Biochemist: A phenylalanine near the target's C-terminus stands out at this site, an aromatic ring on the tail of the chain. The target is an AgmX/PglI C-terminal domain-containing protein from Xanthomonadaceae, possibly just one domain of it, and the binder is a nanobody.

Target: MTAFILLALQLATAPVSFEQAKVLADSYEASLSPSAKLALVKTQGGALGAAFEKCGSLAESPIKPFTVVAHVSEIGATDQTWLSGNSSLAQCVQRKLSTATFPANGGRSFYTSYEFTFEP

Starting nanobody: QVQLVETGGGLVQAGGSLRLSCAASGSTSGILAVGWFRQAPGKEREFVATILWFNSETYYADSVKGRFTISRDNGKNMVYLQMHSLKPEDTAIYYCAAKVFGHRVSLRDYDYWGQGTQVTVSS

Predicted complex (target, then binder):
């Protein structure tokens, strides 16, 4: 019984790579109804705008693209993030996004991503 | 919920100058970028210039580099397109457009558009 509980907790907390987290985020986002996707995008837009307000002075020219993947807990709190990109801007944005909150998703955790590209 | 209003269009002779203005209102705190696009009769809308809100970095189409300058008035939510050395091929309706922060951020797709202002360059 104790070993089973420890194994279950260990599996639930097993390390997830950026690539695995991104796949989970893409899958979750693809499953959403149009209205749920709009709500998610609105929450992400607010969080990303707030992050750039604090981090924007770190931007270098040209601005390099980056992606942050987040895991959102059952209560709507961001509890883990992954970053693809290594600029000071990207790292600052990742740190700010790690405190973002979302509306509760019916008591279910989920993965989501923030993608930032510059292709004028 | 961003509203954009362009002003400053008109008729000008080739080699002349014109300054377009774009006033942004509404929920402007989430703006990432404001850009200018143009559409000539019978042609597709094309990118002209964009400015990033948070650091004022600018991007230009090759066809306007060195002739056009995009700028913003920090604190008034105004964006300007200063056009010099105008050519007949610059004749178009010019649109101001805003990109807001969201799930996926790309400077190719803009979320809000103004009504446009006509620029006519006579030879």
């Amino acid at each position: 019984m104790t070993a089973f509980i420890l194994l279950a907790l260990q599996l639930a907390t097993a390390p997830v790579s950026f690539e695995q987290a991104k796949v989970l985020a893409d899958s979750y986002e693809a499953s959403l109804s149009p209205s749920a996707k709009l709500a998610l995008v609105k929450t992400q837009g607010g969080a990303l705008g707030a992050a750039f307000e604090k981090c924007g002075s770190l931007a270098e020219s040209p601005i390099k693209p980056f992606t942050v993947v987040a895991h959102v807990s059952e209560i709507g709190a961001t509890d883990q993030t992954w970053l693809s990109g290594n600029s000071s801007l990207a790292q600052c944005v990742q740190r700010k996004l790690s405190t973002a909150t979302f509306p509760a998703n019916g008591g279910r955790s989920f993965y989501t991503s923030y993608e930032f590209t510059f292709e004028p | 919920q961003v509203q954009l209003v362009e002003t400053g269009g008109g008729l000008v002779q080739a080699g002349g100058s014109l300054r377009l203005s774009c006033a942004a209102s509404g929920s402007t705190s989430g703006i990432l970028a404001v850009g200018w696009f143009r559409q000539a009769p019978g042609k597709e809308r094309e990118f002209v210039a964009t400015i990033l809100w948070f650091n004022s970095e600018t991007y230009y189409a090759d066809s306007v580099k060195g002739r056009f300058t995009i700028s913003r008035d920090n604190g008034k939510n105004m964006v300007y397109l200063q056009m010099h050395s105008l050519k007949p091929e610059d004749t178009a309706i010019y649109y101001c457009a805003a990109k807001v922060f969201g799930h996926r951020v790309s400077l190719r797709d803009y979320d809000y558009w103004g009504q446009g202002t006509q620029v006519t360059v006579s030879s």

Numbering is sequential, with no antibody scheme. How does the nanobody sit?

Structural biologist: Its CDR3 runs along a target strand and reaches the neighboring helices, while CDR2 meets a helix, a loop and the tail, including that ring, Phe118. Every structure and change in binding here comes from prediction, with nothing measured at the bench.

Biochemist: Taking that design as the template, what does arginine 108 to tyrosine in CDR3 do?

Structural biologist: It is predicted to be harmful. Arg108 forms a salt bridge with the target's Glu119, which neutral tyrosine cannot replace. The variant has no reliable docked position, so the lost charge is only a likely cause.

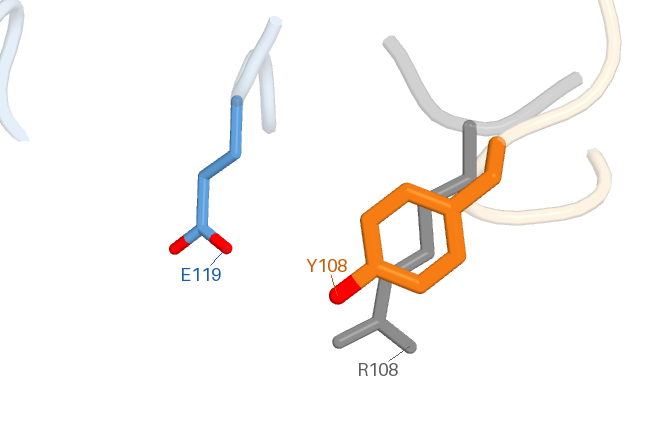
Arginine 108 to tyrosine beside Glu119, with the old side chain gray, the new one orange and the target blue. In every panel, a dashed line is a polar contact in that particular model; the description keeps to bonds found in a majority of the models.

Biochemist: What about phenylalanine 54 to methionine in CDR2, with histidine 103 to isoleucine in CDR3?

Structural biologist: That scores far below the template. Phe54 lies against the target's Phe52, Gly56, Ala59 and Ile63, while His103 hydrogen-bonds to its Glu29, Gln44 and Ser113 backbone. Both rings disappear and the model cannot place the binder with confidence, so either edit could be responsible.

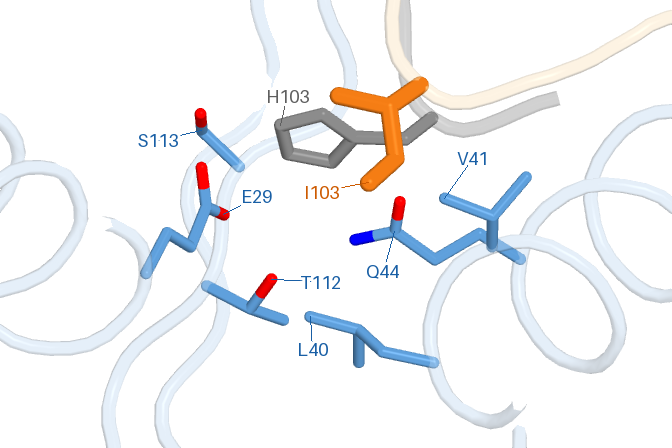
Histidine 103 to isoleucine, near the target's Glu29, Val41, Gln44 and Ser113.

Biochemist: And leucine 52 to valine, in CDR2?

Structural biologist: It is predicted to be harmless, though no gain, so the template stays. Both side chains touch the target's Phe118, suggesting that the shorter one suffices.

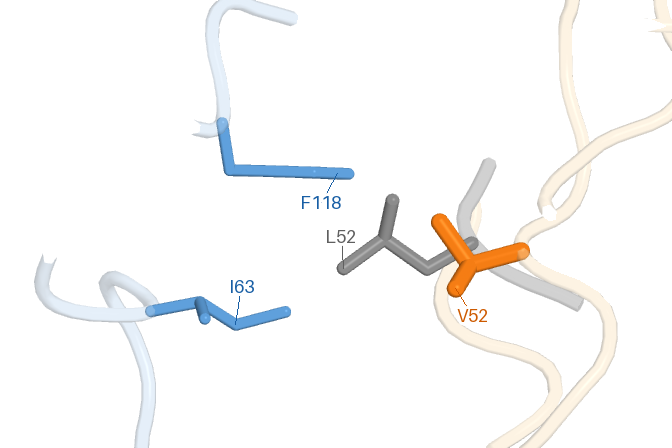
Leucine 52 to valine, with the target's Ile63 and Phe118.

Biochemist: Suppose we combine glutamate 57 to arginine in CDR2 with histidine 103 to phenylalanine and valine 105 to threonine in CDR3.

Structural biologist: Predicted binding is much stronger, and this becomes the template. Phe103 trades histidine's side-chain hydrogen bonds for packing against the target's Glu29, Lys37, Leu40, Val41 and Gln44, whose carbon-rich portions should suit a nonpolar ring. Glu57 hydrogen-bonds to the target's Ser61, whereas Arg57 bonds to the backbone of Ala59 and Glu60 and removes a negative charge near that acidic residue. Thr105 keeps valine's backbone pairing with the target's Glu115 and Thr117. No single edit can claim the gain.

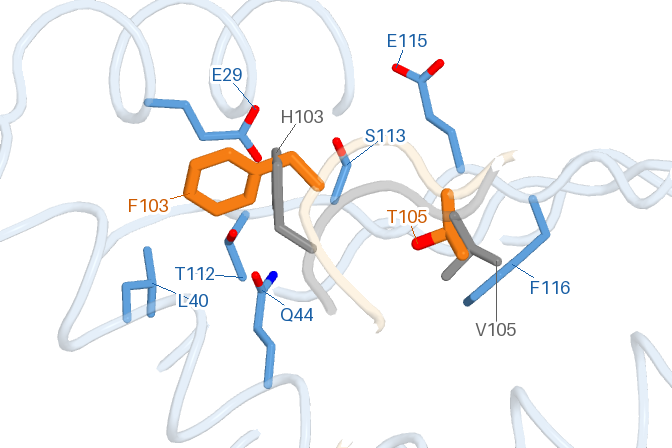
Histidine 103 to phenylalanine and valine 105 to threonine, with target residues including Leu40, Gln44, Glu115 and Phe116.

Biochemist: How does a variant fare with serine 29 to glutamate in CDR1, arginine 57 to tyrosine, and leucine 107 to isoleucine in CDR3?

Structural biologist: It comes out far behind in the prediction. The binder's Ser29 only grazes a target helix, and glutamate finds no lasting partner. Tyr57 still touches the target's Ser61 but lacks arginine's bonds to the loop backbone. Ile107 retains the target's Phe118 and loses Pro120. Any of these might contribute.

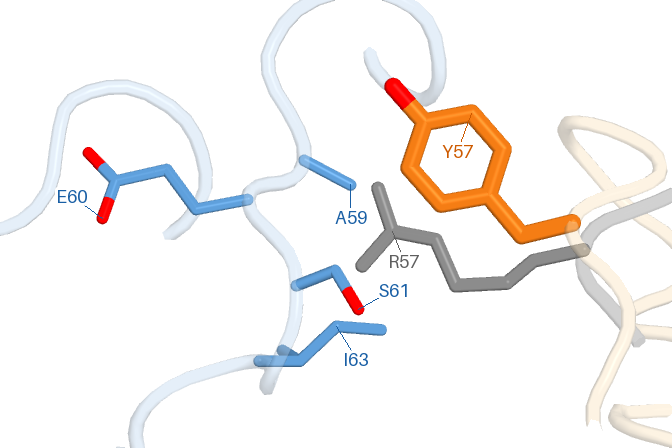
Arginine 57 to tyrosine, beside the target's Ala59, Glu60, Ser61 and Ile63.

Biochemist: What happens with phenylalanine 54 to tryptophan, phenylalanine 101 to tyrosine and phenylalanine 103 to lysine?

Structural biologist: Together they are predicted to destabilize the complex severely. Trp54 stays on the target's Phe52 but leaves Phe118. In CDR3, Tyr101 moves off the target's Phe52 and Phe116 and hydrogen-bonds to the Glu115 backbone. Lys103 gains a salt bridge with the target's Glu29 but gives up the ring's packing. The new polar contacts seem poor compensation for the nonpolar ones lost.

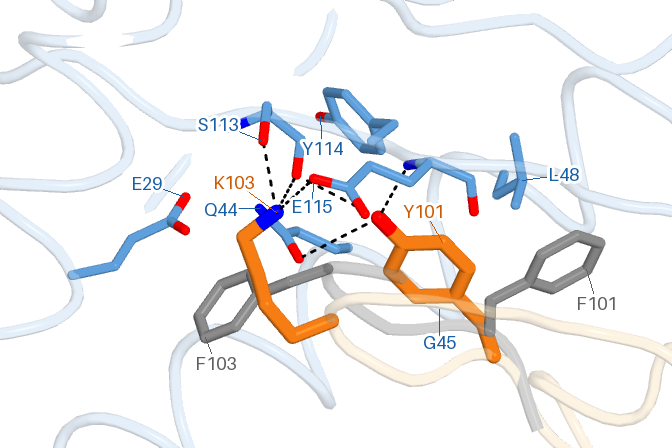
Phenylalanine 103 to lysine and phenylalanine 101 to tyrosine, near the target's Glu29, Gln44, Leu48 and Glu115.

Biochemist: And phenylalanine 101 to serine alone?

Structural biologist: That is predicted to be very harmful, with no dependable binding arrangement. Phe101 covers the target's Leu48, Gly49, Phe52 and Phe116, a hydrophobic patch where helix meets strand. Small, polar serine presumably leaves it unfilled.

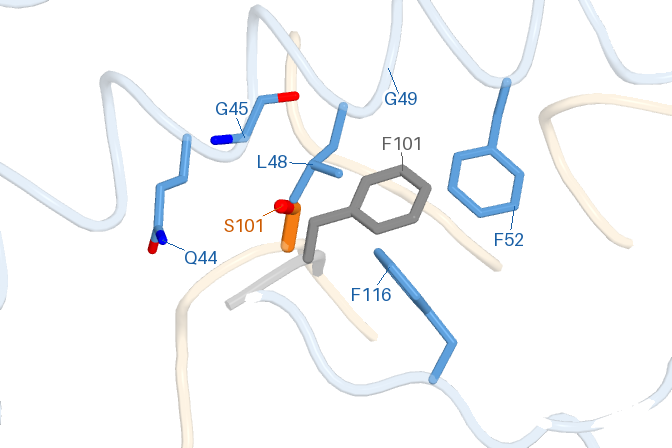
Phenylalanine 101 to serine, with the variant laid onto the template's pose near the target's Leu48, Gly49, Phe52 and Phe116.

Biochemist: What does phenylalanine 103 to valine do?

Structural biologist: It scores far below the template. Valine keeps the backbone pairing with the target's Glu115 and still touches Glu29, but no longer packs against Lys37, Leu40 or Val41. This lone edit suggests that the position needs reach as well as hydrophobicity.

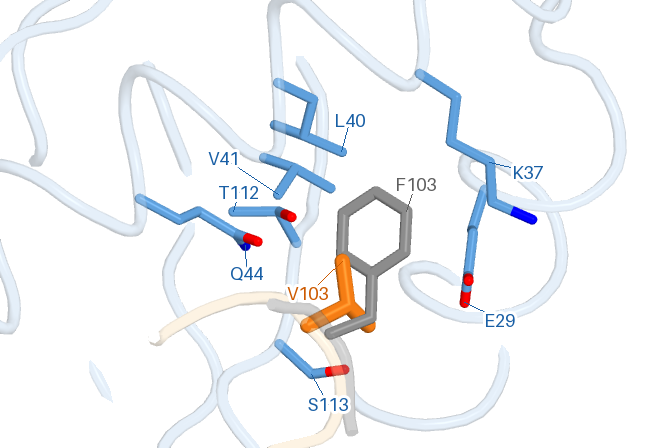
Phenylalanine 103 to valine, among the target's Glu29, Lys37, Leu40, Val41 and Gln44.

Biochemist: How about glycine 30 to serine in CDR1, with arginine 104 to lysine in CDR3?

Structural biologist: The pair is predicted to be helpful, and both edits enter the template. Gly30 hardly meets the target, whereas Ser30 rests on its Gly45 and hydrogen-bonds to the Gly46 backbone, which glycines leave accessible. Lys104 keeps arginine's salt bridge to the target's Glu115, loses those to Asp26 and Glu29, and remains near the like-charged Lys22. The contacts offer no clear advantage for lysine, and the two effects cannot be separated.

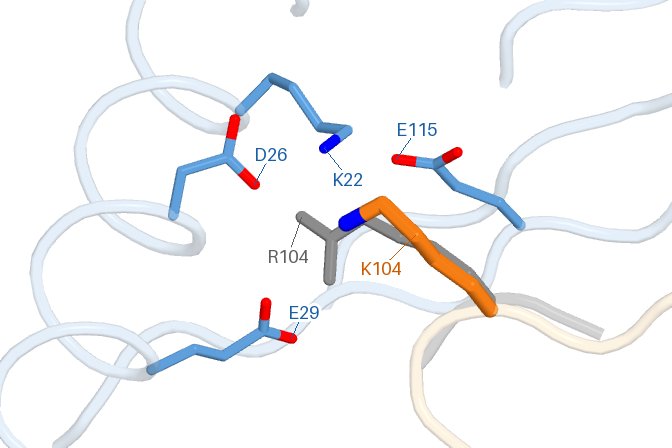
Arginine 104 to lysine, with the target's Lys22, Asp26, Glu29 and Glu115.

Biochemist: What about leucine 32 to phenylalanine, in CDR1?

Structural biologist: It is predicted to stabilize the complex and is carried forward. Both residues contact the target's Phe118, but a ring may fit that aromatic surface better. Elsewhere in the binder, Phe54 now reaches Phe118, Tyr59 hydrogen-bonds to its backbone, and Arg108 forms a salt bridge with the target's Glu119. Although Arg57 loses its bond to the target's Ala59, the tail appears better held.

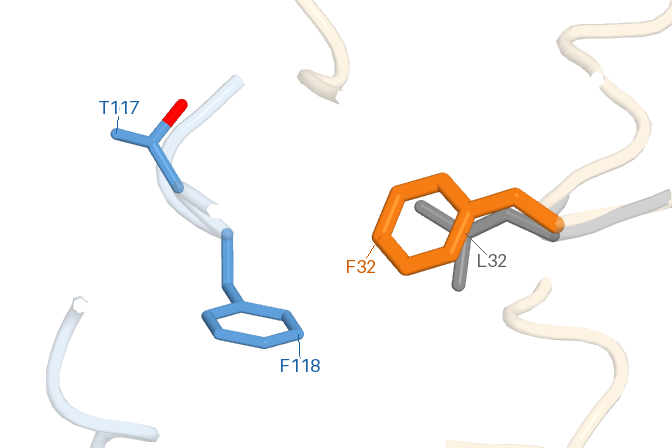
Leucine 32 to phenylalanine, beside the target's Thr117 and Phe118.

Biochemist: Now take leucine 52 to valine, together with glycine 102 to isoleucine and serine 106 to asparagine in CDR3.

Structural biologist: Predicted binding is much weaker. Val52 touches the target's Phe118, and Asn106 turns serine's glancing contact with Thr117 into a hydrogen bond. However, Ile102 only brushes the target's Val41, and neighboring Phe103 loses its backbone pairing with Glu115. Since Val52 looks neutral on its own in the starting design, I suspect that replacing the small, flexible glycine distorts CDR3, though that edit is not isolated.

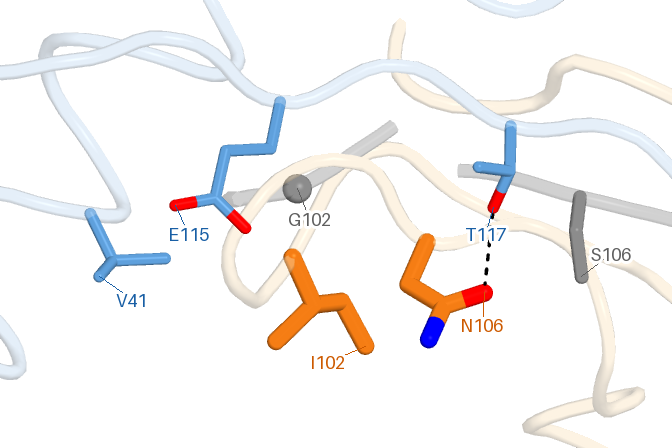
Glycine 102 to isoleucine and serine 106 to asparagine, with the old binder laid onto the new pose near the target's Val41, Glu115 and Thr117.

Biochemist: And leucine 107 to tyrosine with arginine 108 to tyrosine?

Structural biologist: That variant falls far behind in the prediction. Leu107 lies along the target's Phe118, Glu119 and Pro120, and Arg108 holds Glu119 by both side chain and backbone. Neither tyrosine keeps a consistent contact, and the binder's Thr105 loses its pairing with Thr117. This end of CDR3 seems to let go of the tail.

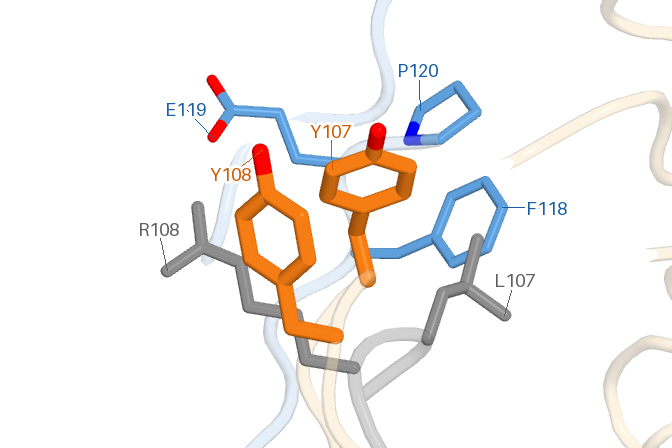
Leucine 107 to tyrosine and arginine 108 to tyrosine, beside the target's Phe118, Glu119 and Pro120.

Biochemist: What does lysine 104 to asparagine give?

Structural biologist: Much weaker predicted binding. Lys104 lies against the target's Glu115, while asparagine hydrogen-bonds to Thr117 instead. Arginine and lysine both offer length and positive charge beside that glutamate, and losing those is a plausible cause.

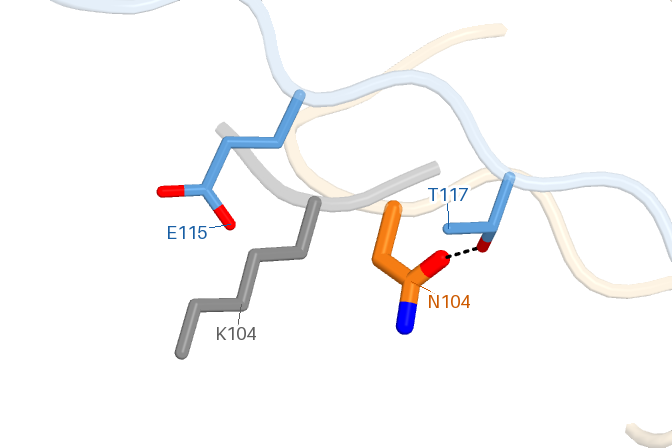
Lysine 104 to asparagine, with the target's Glu115 and Thr117.

Biochemist: How do serine 30 to tryptophan and phenylalanine 103 to leucine fare together?

Structural biologist: They score below the template. Trp30 extends serine's contact with the target's Gly45 to Lys42 and Gly46. Leu103 preserves most of the ring's packing but misses Gln44. Leucine reaches farther than valine, which may explain the milder drop, although tryptophan's share is unknown.

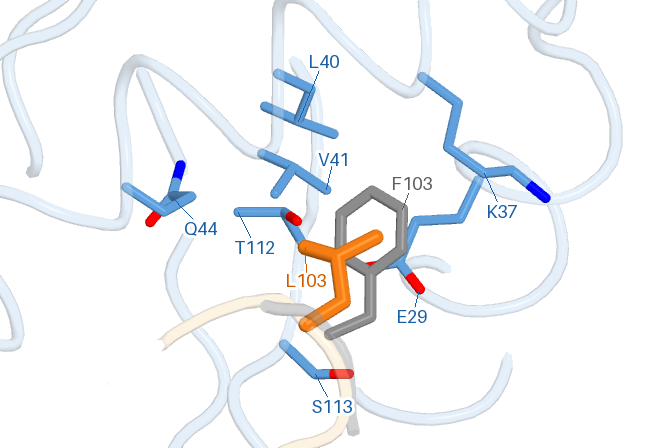
Phenylalanine 103 to leucine, among the target's Glu29, Lys37, Leu40, Val41 and Gln44.

Biochemist: What about serine 106 to arginine with leucine 107 to histidine?

Structural biologist: They are predicted to destabilize the complex considerably. Arg106, like serine, only skims the target's Thr117. His107 makes faint contact with the tail where leucine packs against it, and the binder's Tyr59 loses its bond to the Phe118 backbone. The more polar histidine may suit this surface poorly, but either edit could contribute.

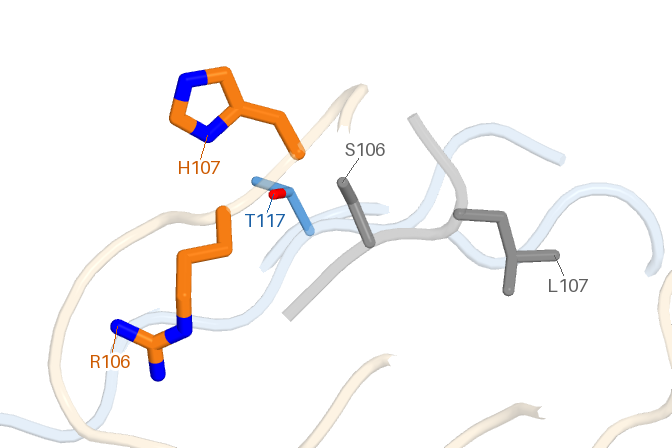
Leucine 107 to histidine and serine 106 to arginine, with the old binder laid onto the new pose near the target's Thr117.

Biochemist: Which design is best overall?

Structural biologist: The template carrying Ser30, Phe32, Arg57, Phe103, Lys104 and Thr105. It scores far above the starting nanobody, and its predicted interface is confident.

Final nanobody: QVQLVETGGGLVQAGGSLRLSCAASGSTSSIFAVGWFRQAPGKEREFVATILWFNSRTYYADSVKGRFTISRDNGKNMVYLQMHSLKPEDTAIYYCAAKVFGFKTSLRDYDYWGQGTQVTVSS

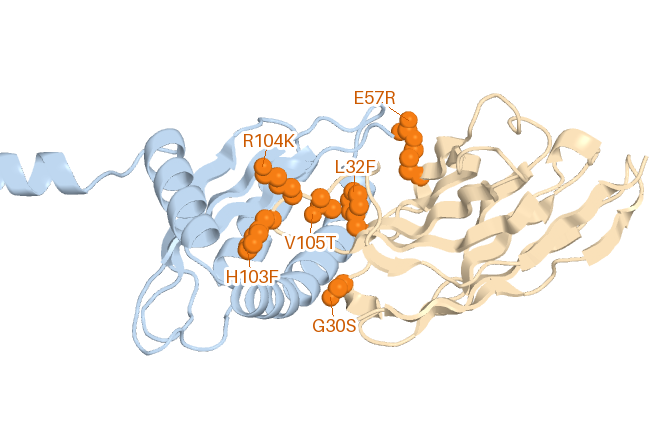
The final complex, with the target pale blue, the binder pale orange and side chains that differ from the start as orange spheres.

Biochemist: So what does this target want from a binder?

Structural biologist: The predictions favor CDR3 pairing its backbone with the target's Glu115 and Thr117 through binder positions 103 and 105, supported by aromatic packing. Phe101 covers the target's Leu48, Phe52 and Phe116, Phe103 fills the space by Leu40 and Val41, and Phe32 meets Phe118. They also favor long, positive side chains at 104 and 108, facing the target's Glu115 and Glu119.

Ser30, Arg57 and Thr105 belong to favored combinations, without individual evidence. Phe54, Gly102 and Leu107 look worth keeping, though they are replaced only alongside other edits. The predictions argue against shrinking the rings at 101 and 103, removing the charges at 104 and 108, or giving up nonpolar packing for a new hydrogen bond or salt bridge.